# Reshaping a minibinder at its interface with a TonB C-terminal domain

The target, a TonB C-terminal domain-containing protein from Bacteroidales: MVVEVLNVVEDNVNLEQQDILSSEDNLKSAQNLTYAPPVAIEEEEESEQQIFTVVEKMPEFPGGQAALLKFLATSIKYPVIAQENGIQGRVTVSFVVNKDGSVVDAEVVRGVDPSLDKEALRVVGIMPKWSPGEQRGKPVRVKYTVPVTFRLQ

The starting design, a 73-residue minibinder: QIDISIEYIIEILERNQKKFKKLLKKNGKERKKIKQQYNQLEFLLMQAFADDDEEAIEEVQDLMDDFFDKYDR

Backbone model:
Amino acid sequence: MVVEVLNVVEDNVNLEQQDILSSEDNLKSAQNLTYAPPVAIEEEEESEQQIFTVVEKMPEFPGGQAALLKFLATSIKYPVIAQENGIQGRVTVSFVVNKDGSVVDAEVVRGVDPSLDKEALRVVGIMPKWSPGEQRGKPVRVKYTVPVTFRLQ
Amino acid sequence: QIDISIEYIIEILERNQKKFKKLLKKNGKERKKIKQQYNQLEFLLMQAFADDDEEAIEEVQDLMDDFFDKYDR
């Protein structure tokens, strides 16, 4: 039932509760793998540097998430050294979609190889502006994570 | 190493986007709410793909399918 998803996205639960793992209410099967809506970290509450994870209006890549993954896949330039050594894998990159839609603070969360990681950061860094996320009608900074896949034929 | 191909992931995302666009055309009264919920589900699905978490992918996609069924009338 989609109704339970609606409740989850409105509850303002953040990822830090999952990181702490102090029995985050180990509860509702309807909520167990969907991230509840973020609860903002209680620092300054809405400081200009505050970063959200799930908000009322999520940031959007131009054309949607399929377009996002296609952009990443078509923009990578397979590093020659990795190609010659048969190195492949999926690099996980996080970044912040800023209040103006610009992508900042890209970092590798799960790397494969220094050459692939560097290329993954490059392609994330050349993304066009996103539509920014919004909370309570105001643009906010939102953390986003994407896979950058390097596969050899 | 990599269990799910990027092409398969893109196919799933494209299929979901097409269904979403149809729901928006059908549901003018709740358009804002539907868009908000779809985008949150799509975000969660992307995070599950980024984590290579097959169980999470299935569960979020099931929630997405339930969402589509709720509004596909």

The site spanned a target loop from T53 to G64, a helix carrying Q65, A66, L69 and K70, and a patch of strands that included R90 and Y144 to P147, with R151 nearby. The binder met it with an N-terminal loop and its first two helices. All structures and binding effects described here came from computer prediction rather than laboratory experiment. Each round started from the working design, the best so far, and was judged against it.

## The first helix and the N-terminal loop

Round 1 swapped I to R at position 10 and D to E at position 66. I10 had rested against the target's L69 and K70, while the binder's D66, in its third helix, had no steady contact. The variant was predicted to behave as a severely compromised binder, and no reliable pose emerged. A positive charge beside a leucine and a lysine was the likelier culprit, although the swaps were not separated.

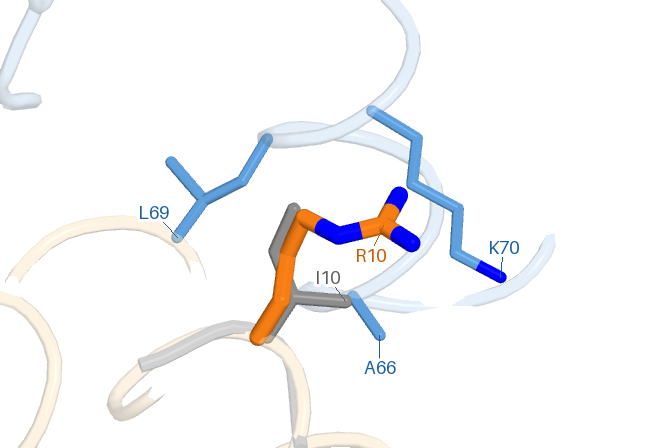
I to R at position 10, overlaid on the earlier pose near A66, L69 and K70, with the old side chain gray, the new one orange and target residues blue. The close-ups each come from a single predicted structure, whose polar contacts are dashed; the text goes by what most predictions agree on, which may be fewer bonds.

Round 2 swapped D to E at position 3 and Q to E at position 17. D3 had no steady partner, and Q17 hydrogen-bonded to the backbone of target G63. The pair made predicted binding stronger and entered the working design. The pose shifted, and E3 lay along target R90, forming salt bridges with it and R151, while E17 only grazed G63. Glutamate's extra reach at position 3 plausibly helped, but either swap could have contributed.

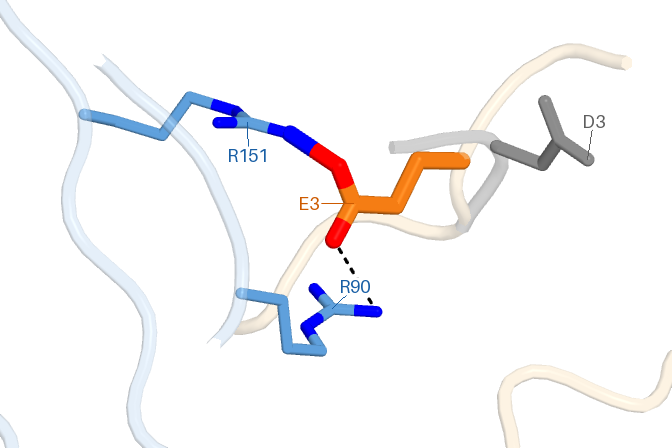
D to E at position 3, with target R90 and R151.

Round 3 swapped E to L at position 14, where the glutamate had touched target A66 and formed a salt bridge with K70. With leucine, the computed affinity fell sharply. L14 still touched A66, but the salt bridge was gone. New packing by the second helix on target Y144 and P147 did not compensate, suggesting that the charge pair mattered.

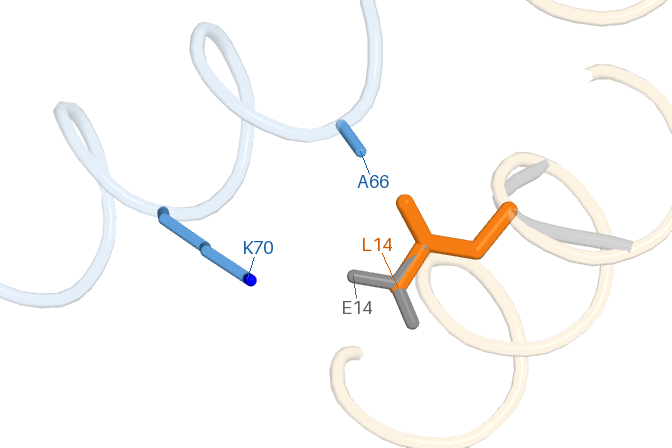
E to L at position 14 near target A66 and K70, with the old binder overlaid on the new pose.

Round 4 swapped L to F at position 13, which sat against target Q65, A66 and L69. Modelling suggested better binding, and F13 was kept. It touched the same residues in a shifted pose, though the binder's E42 lost a backbone hydrogen bond to Q65. The larger ring probably covered this face of the target helix more fully.

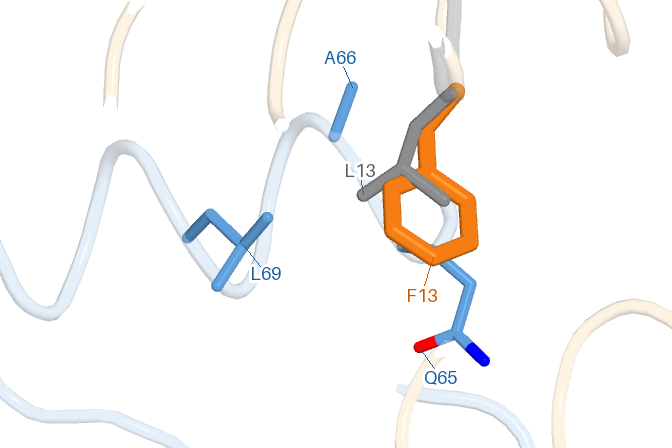
L to F at position 13, with target Q65, A66 and L69.

## The two binding helices

Round 5 swapped F to Y at position 49, a second-helix residue then without a steady contact. The variant's predicted hold on the target was about as strong as the working design's, so F49 stayed. Y49 found no partner either, leaving its added hydroxyl with no apparent job.

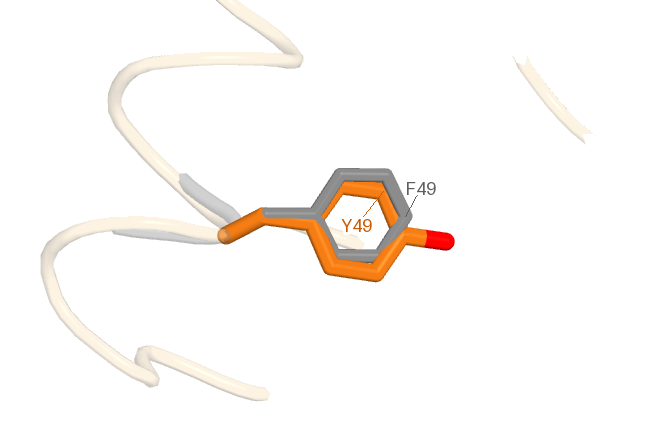
F to Y at position 49, with no target residue close enough to draw.

Round 6 swapped I to L at position 6 and A to V at position 50. I6 had touched target L69 and T149. A50 had packed on T145 and V146, its backbone hydrogen-bonding to T92 and R110. The swaps were expected to leave a stronger binder, and both were carried forward.

In the shifted pose, L6 retained only L69, while V50 gave up those hydrogen bonds and extended its packing to P147. The binder's F49 now reached target L69 and R90, though some packing elsewhere was lost. Fuller nonpolar coverage of the strands may have helped, but neither swap was tried alone.

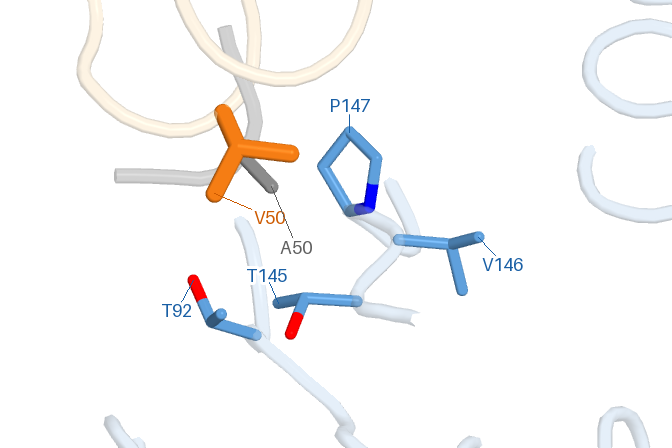
A to V at position 50, with target T92, T145, V146 and P147.

Round 7 swapped Q to E at position 36 and F to D at position 43. Q36 had leaned on target E56, and F43 on M58 and Y144. In the model, the variant behaved much like the working design and was not adopted. E36 touched E56 and K57, and D43 kept the old neighbors while hydrogen-bonding to Q65 and Y144. These polar contacts may have offset the loss of the ring.

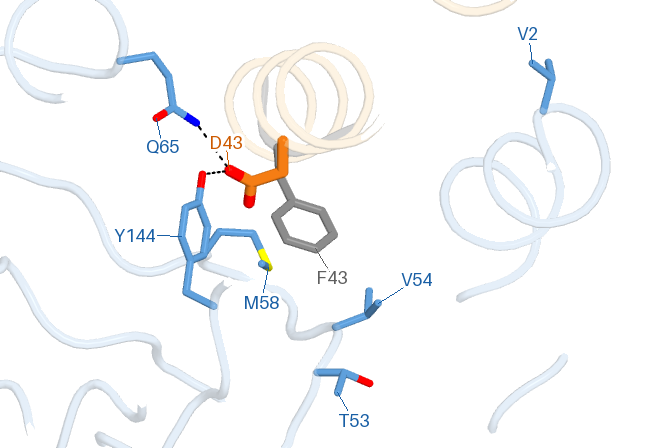
F to D at position 43, with target residues including M58, Q65 and Y144.

Round 8 swapped F to D at position 13, where the ring had covered target Q65, A66 and L69. This made predicted binding far weaker. D13 lost A66, the pose moved, and the binder's I10 and E14 both parted from target K70. A small, charged side chain probably could not supply the nonpolar packing that leucine and phenylalanine had offered.

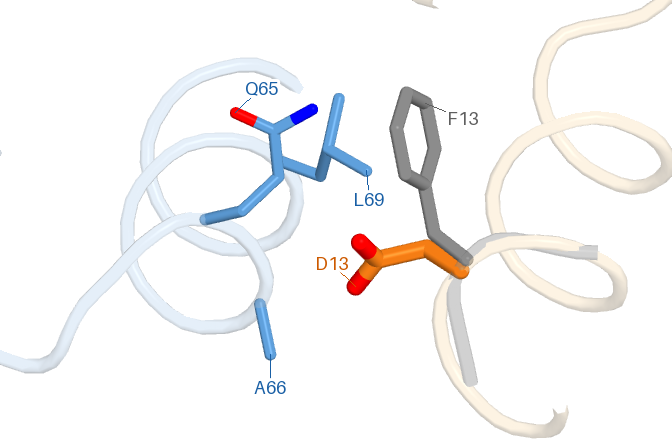
F to D at position 13 near target Q65, A66 and L69, with the old binder overlaid on the new pose.

## Along the second helix

Round 9 swapped K to Y at position 35, which had no lasting target contact. With tyrosine, the computed affinity stayed about where it was, and K35 remained. Y35 packed against target K57 and E60 and hydrogen-bonded to E60. Contacts at this edge, perhaps competing with water, appeared to add little.

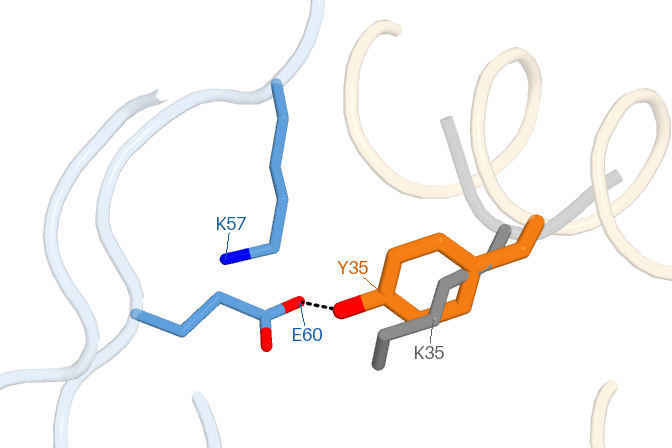
K to Y at position 35, with target K57 and E60.

Round 10 swapped E to S at position 42, where the glutamate had pressed against target Q65. Modelling pointed to better binding, and S42 joined the working design. Its backbone hydrogen-bonded to Q65, the binder's E17 gained hydrogen bonds to the backbone of Q65 and A66, and its N39 reached target K57. The smaller side chain may have let the start of the target helix settle between the binder's helices.

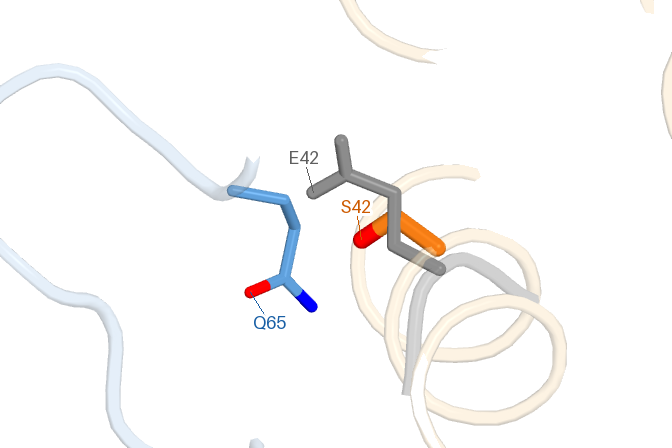
E to S at position 42, with target Q65.

Round 11 swapped F to L at position 43 and F to D at position 49. F43 had packed on target M58 and Y144, and F49 on L69, R90 and P147. The variant's modelled grip was far weaker than the working design's. L43 merely brushed target V54. D49 formed a salt bridge and a backbone hydrogen bond with R90, while the binder's E3 lost its bridges to R90 and R151. Lost aromatic packing and competition for R90 were both plausible causes, and the blame could not be divided.

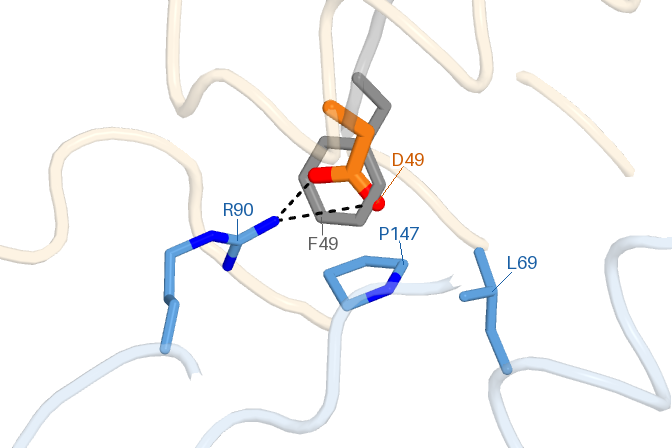
F to D at position 49, with target L69, R90 and P147.

## The loop beside the target's arginines

Round 12 swapped E to M at position 3 and I to P at position 4. E3 had paired with target R90 and R151, and I4 had made a backbone hydrogen bond to R90. The swaps were predicted to leave a weaker binder and were dropped. M3 hardly reached R90, and P4 had no steady contact. Methionine lacks a charge and proline restricts the backbone, so either could have loosened the loop.

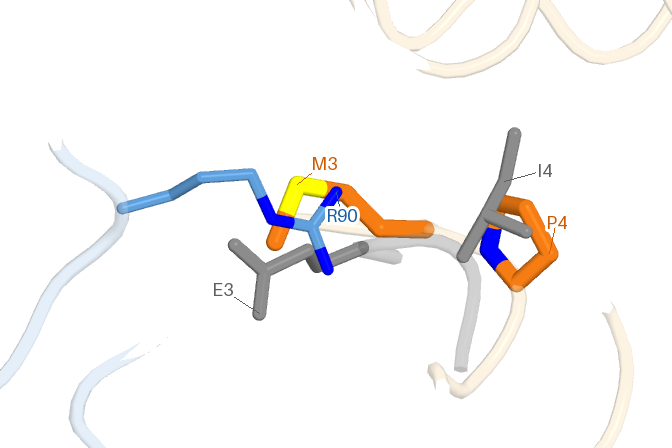
E to M at position 3 and I to P at position 4 near target R90, with the old binder overlaid on the new pose.

Round 13 swapped S to D at position 5, which only skimmed target R90. The variant behaved as a poorer binder in the prediction, so S5 stayed. D5 also just skimmed R90. The pose shifted, giving the binder's D52 a salt bridge to R90 but separating its N39 from target K57 and E60. The local contacts did not explain the decline.

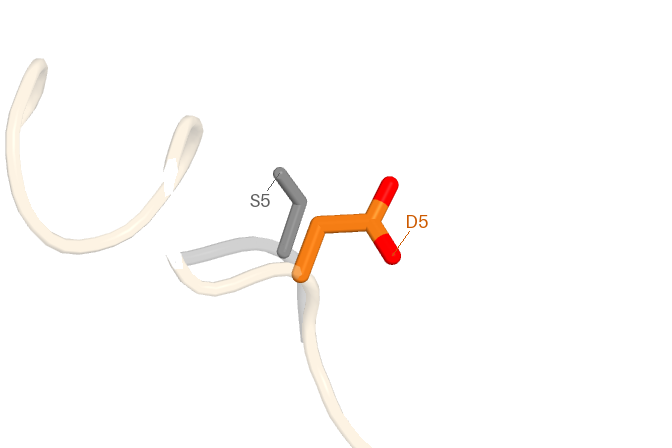
S to D at position 5, with no target residue near enough to show.

## Facing the target's loop and helix

Round 14 swapped Q to R at position 36 and F to Y at position 43. Q36 by then only grazed target E56, while F43 lay on M58 and Y144. The pair made computed binding little different and was not kept. R36 formed no salt bridge with E56, and Y43 reproduced the old ring's packing, which fitted the flat result.

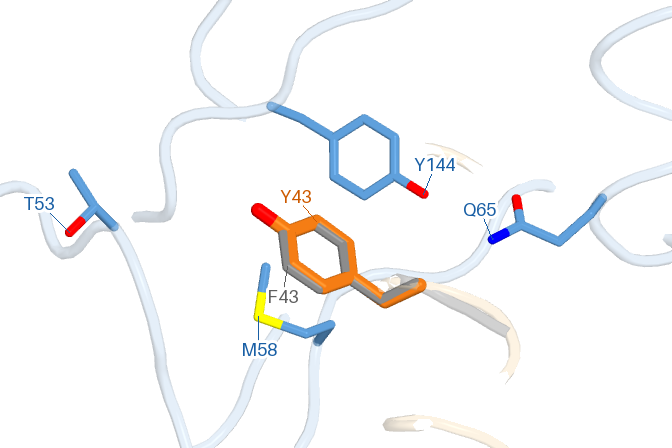
F to Y at position 43, with target T53, M58, Q65 and Y144.

Round 15 swapped N to L at position 39. The asparagine had touched target K57 and M58 and hydrogen-bonded to E60 and the M58 backbone. With leucine, the predicted affinity held roughly steady, and N39 was retained. L39 packed on M58 and E60, while the binder's K35 formed a salt bridge with E60. These contacts apparently balanced the lost hydrogen bonds.

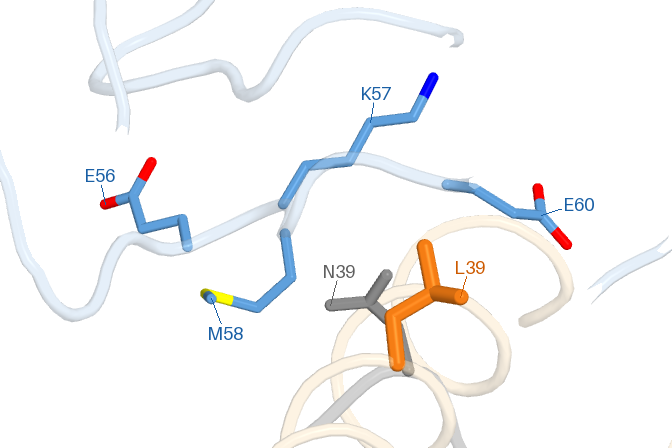
N to L at position 39, with target E56, K57, M58 and E60.

Round 16 swapped E to P at position 17, where the glutamate had hydrogen-bonded to the backbone of target Q65 and A66. Modelling suggested much poorer binding. P17 had no steady contact, the pose moved, and the binder's E3 lost its bridge to target R151. The glutamate had probably capped the exposed backbone NH groups at the start of the target helix. Proline could not do that and may also have distorted the binder's own helix.

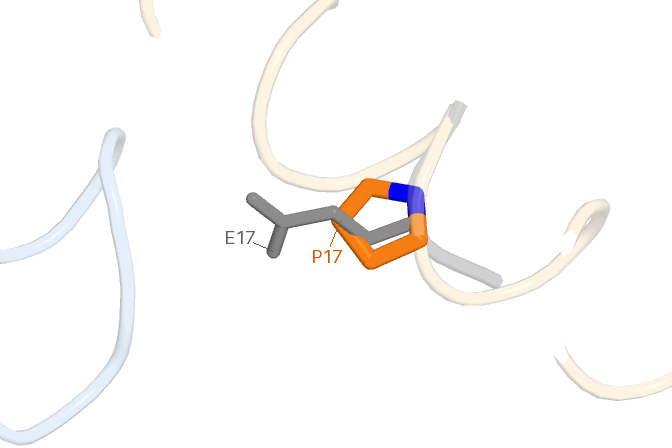
E to P at position 17, with the old binder overlaid on the new pose and no target residue close enough to draw.

Round 17 combined N to L at position 39 with F to Y at position 43. N39 had engaged target K57, M58 and E60, and F43 had touched M58 and Y144. The computed attachment was about as strong as in the working design, which stood. L39 again packed on M58 and E60, and Y43 added target V54 to the ring's contacts. Both swaps seemed tolerated, with no evident benefit from pairing them.

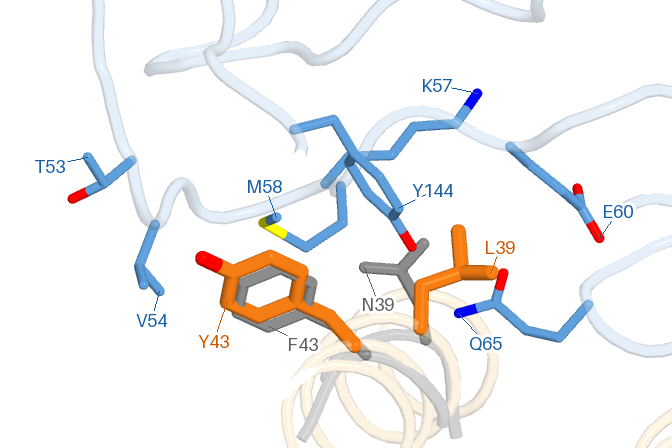
N to L at position 39 and F to Y at position 43, with target residues including V54, M58, E60 and Y144.

Round 18 swapped S to K at position 5 and E to D at position 14. S5 had brushed target R90, and E14 had paired with K70. The swaps were expected to leave a weaker binder and were discarded. K5 still only brushed R90 and D14 kept the salt bridge, but the binder's Q40 lost a hydrogen bond to the target's E56 backbone. These contacts did not clearly assign the loss, although both replacements of S5 had now accompanied weaker predictions.

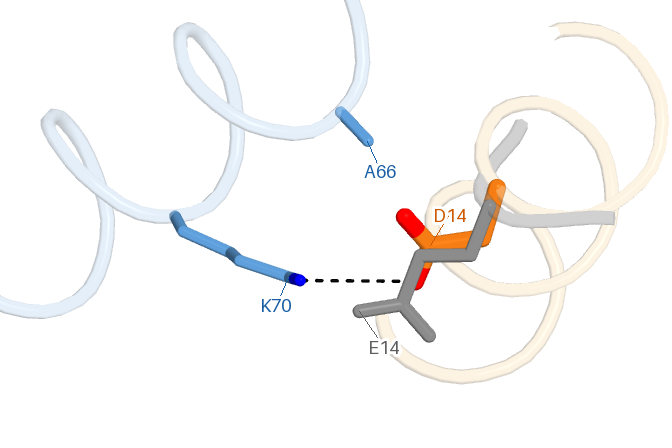
E to D at position 14, with target A66 and K70.

## The whole interface

The best design overall was the one from round 10: QIEISLEYIIEIFERNEKKFKKLLKKNGKERKKIKQQYNQLSFLLMQAFVDDDEEAIEEVQDLMDDFFDKYDR

It carried E3, L6, F13, E17, S42 and V50 as its changes. It was predicted to bind far better than the starting design, with a confidently modelled interface.

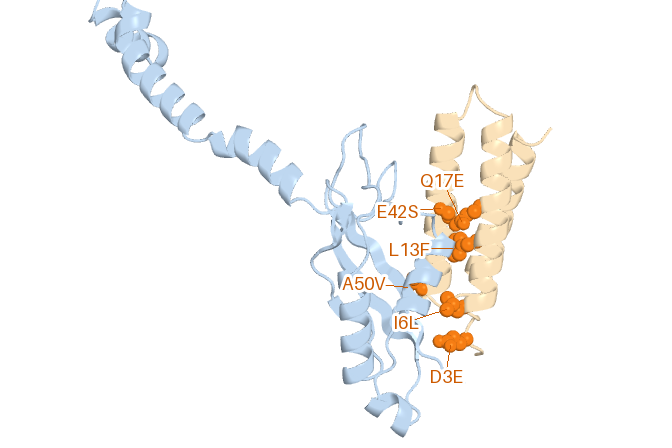
The final complex, with the target pale blue, the binder pale orange and side chains that differ from the start as orange spheres.

The predictions favored a nonpolar core around the target's L69, built from the binder's L6, I10, F13, M46 and F49, with phenylalanine preferred to leucine at position 13. Binder V50 extended this packing across target T145 to P147. Around the core, they favored glutamates at position 3 for the target's R90 and R151, at 14 for K70, and at 17 for the backbone of Q65 and A66. Small serines suited position 42, beside target Q65, and position 5. Binder positions 35, 36, 39 and 43 tolerated several chemistries without predicted gain.

The predictions argued most clearly against aspartate at binder position 13, leucine at 14, proline at 17 and, more mildly, aspartate at 5. Charges at 10 or 49 and the loss of E3 or I4 also looked risky, though those swaps were only tried in pairs.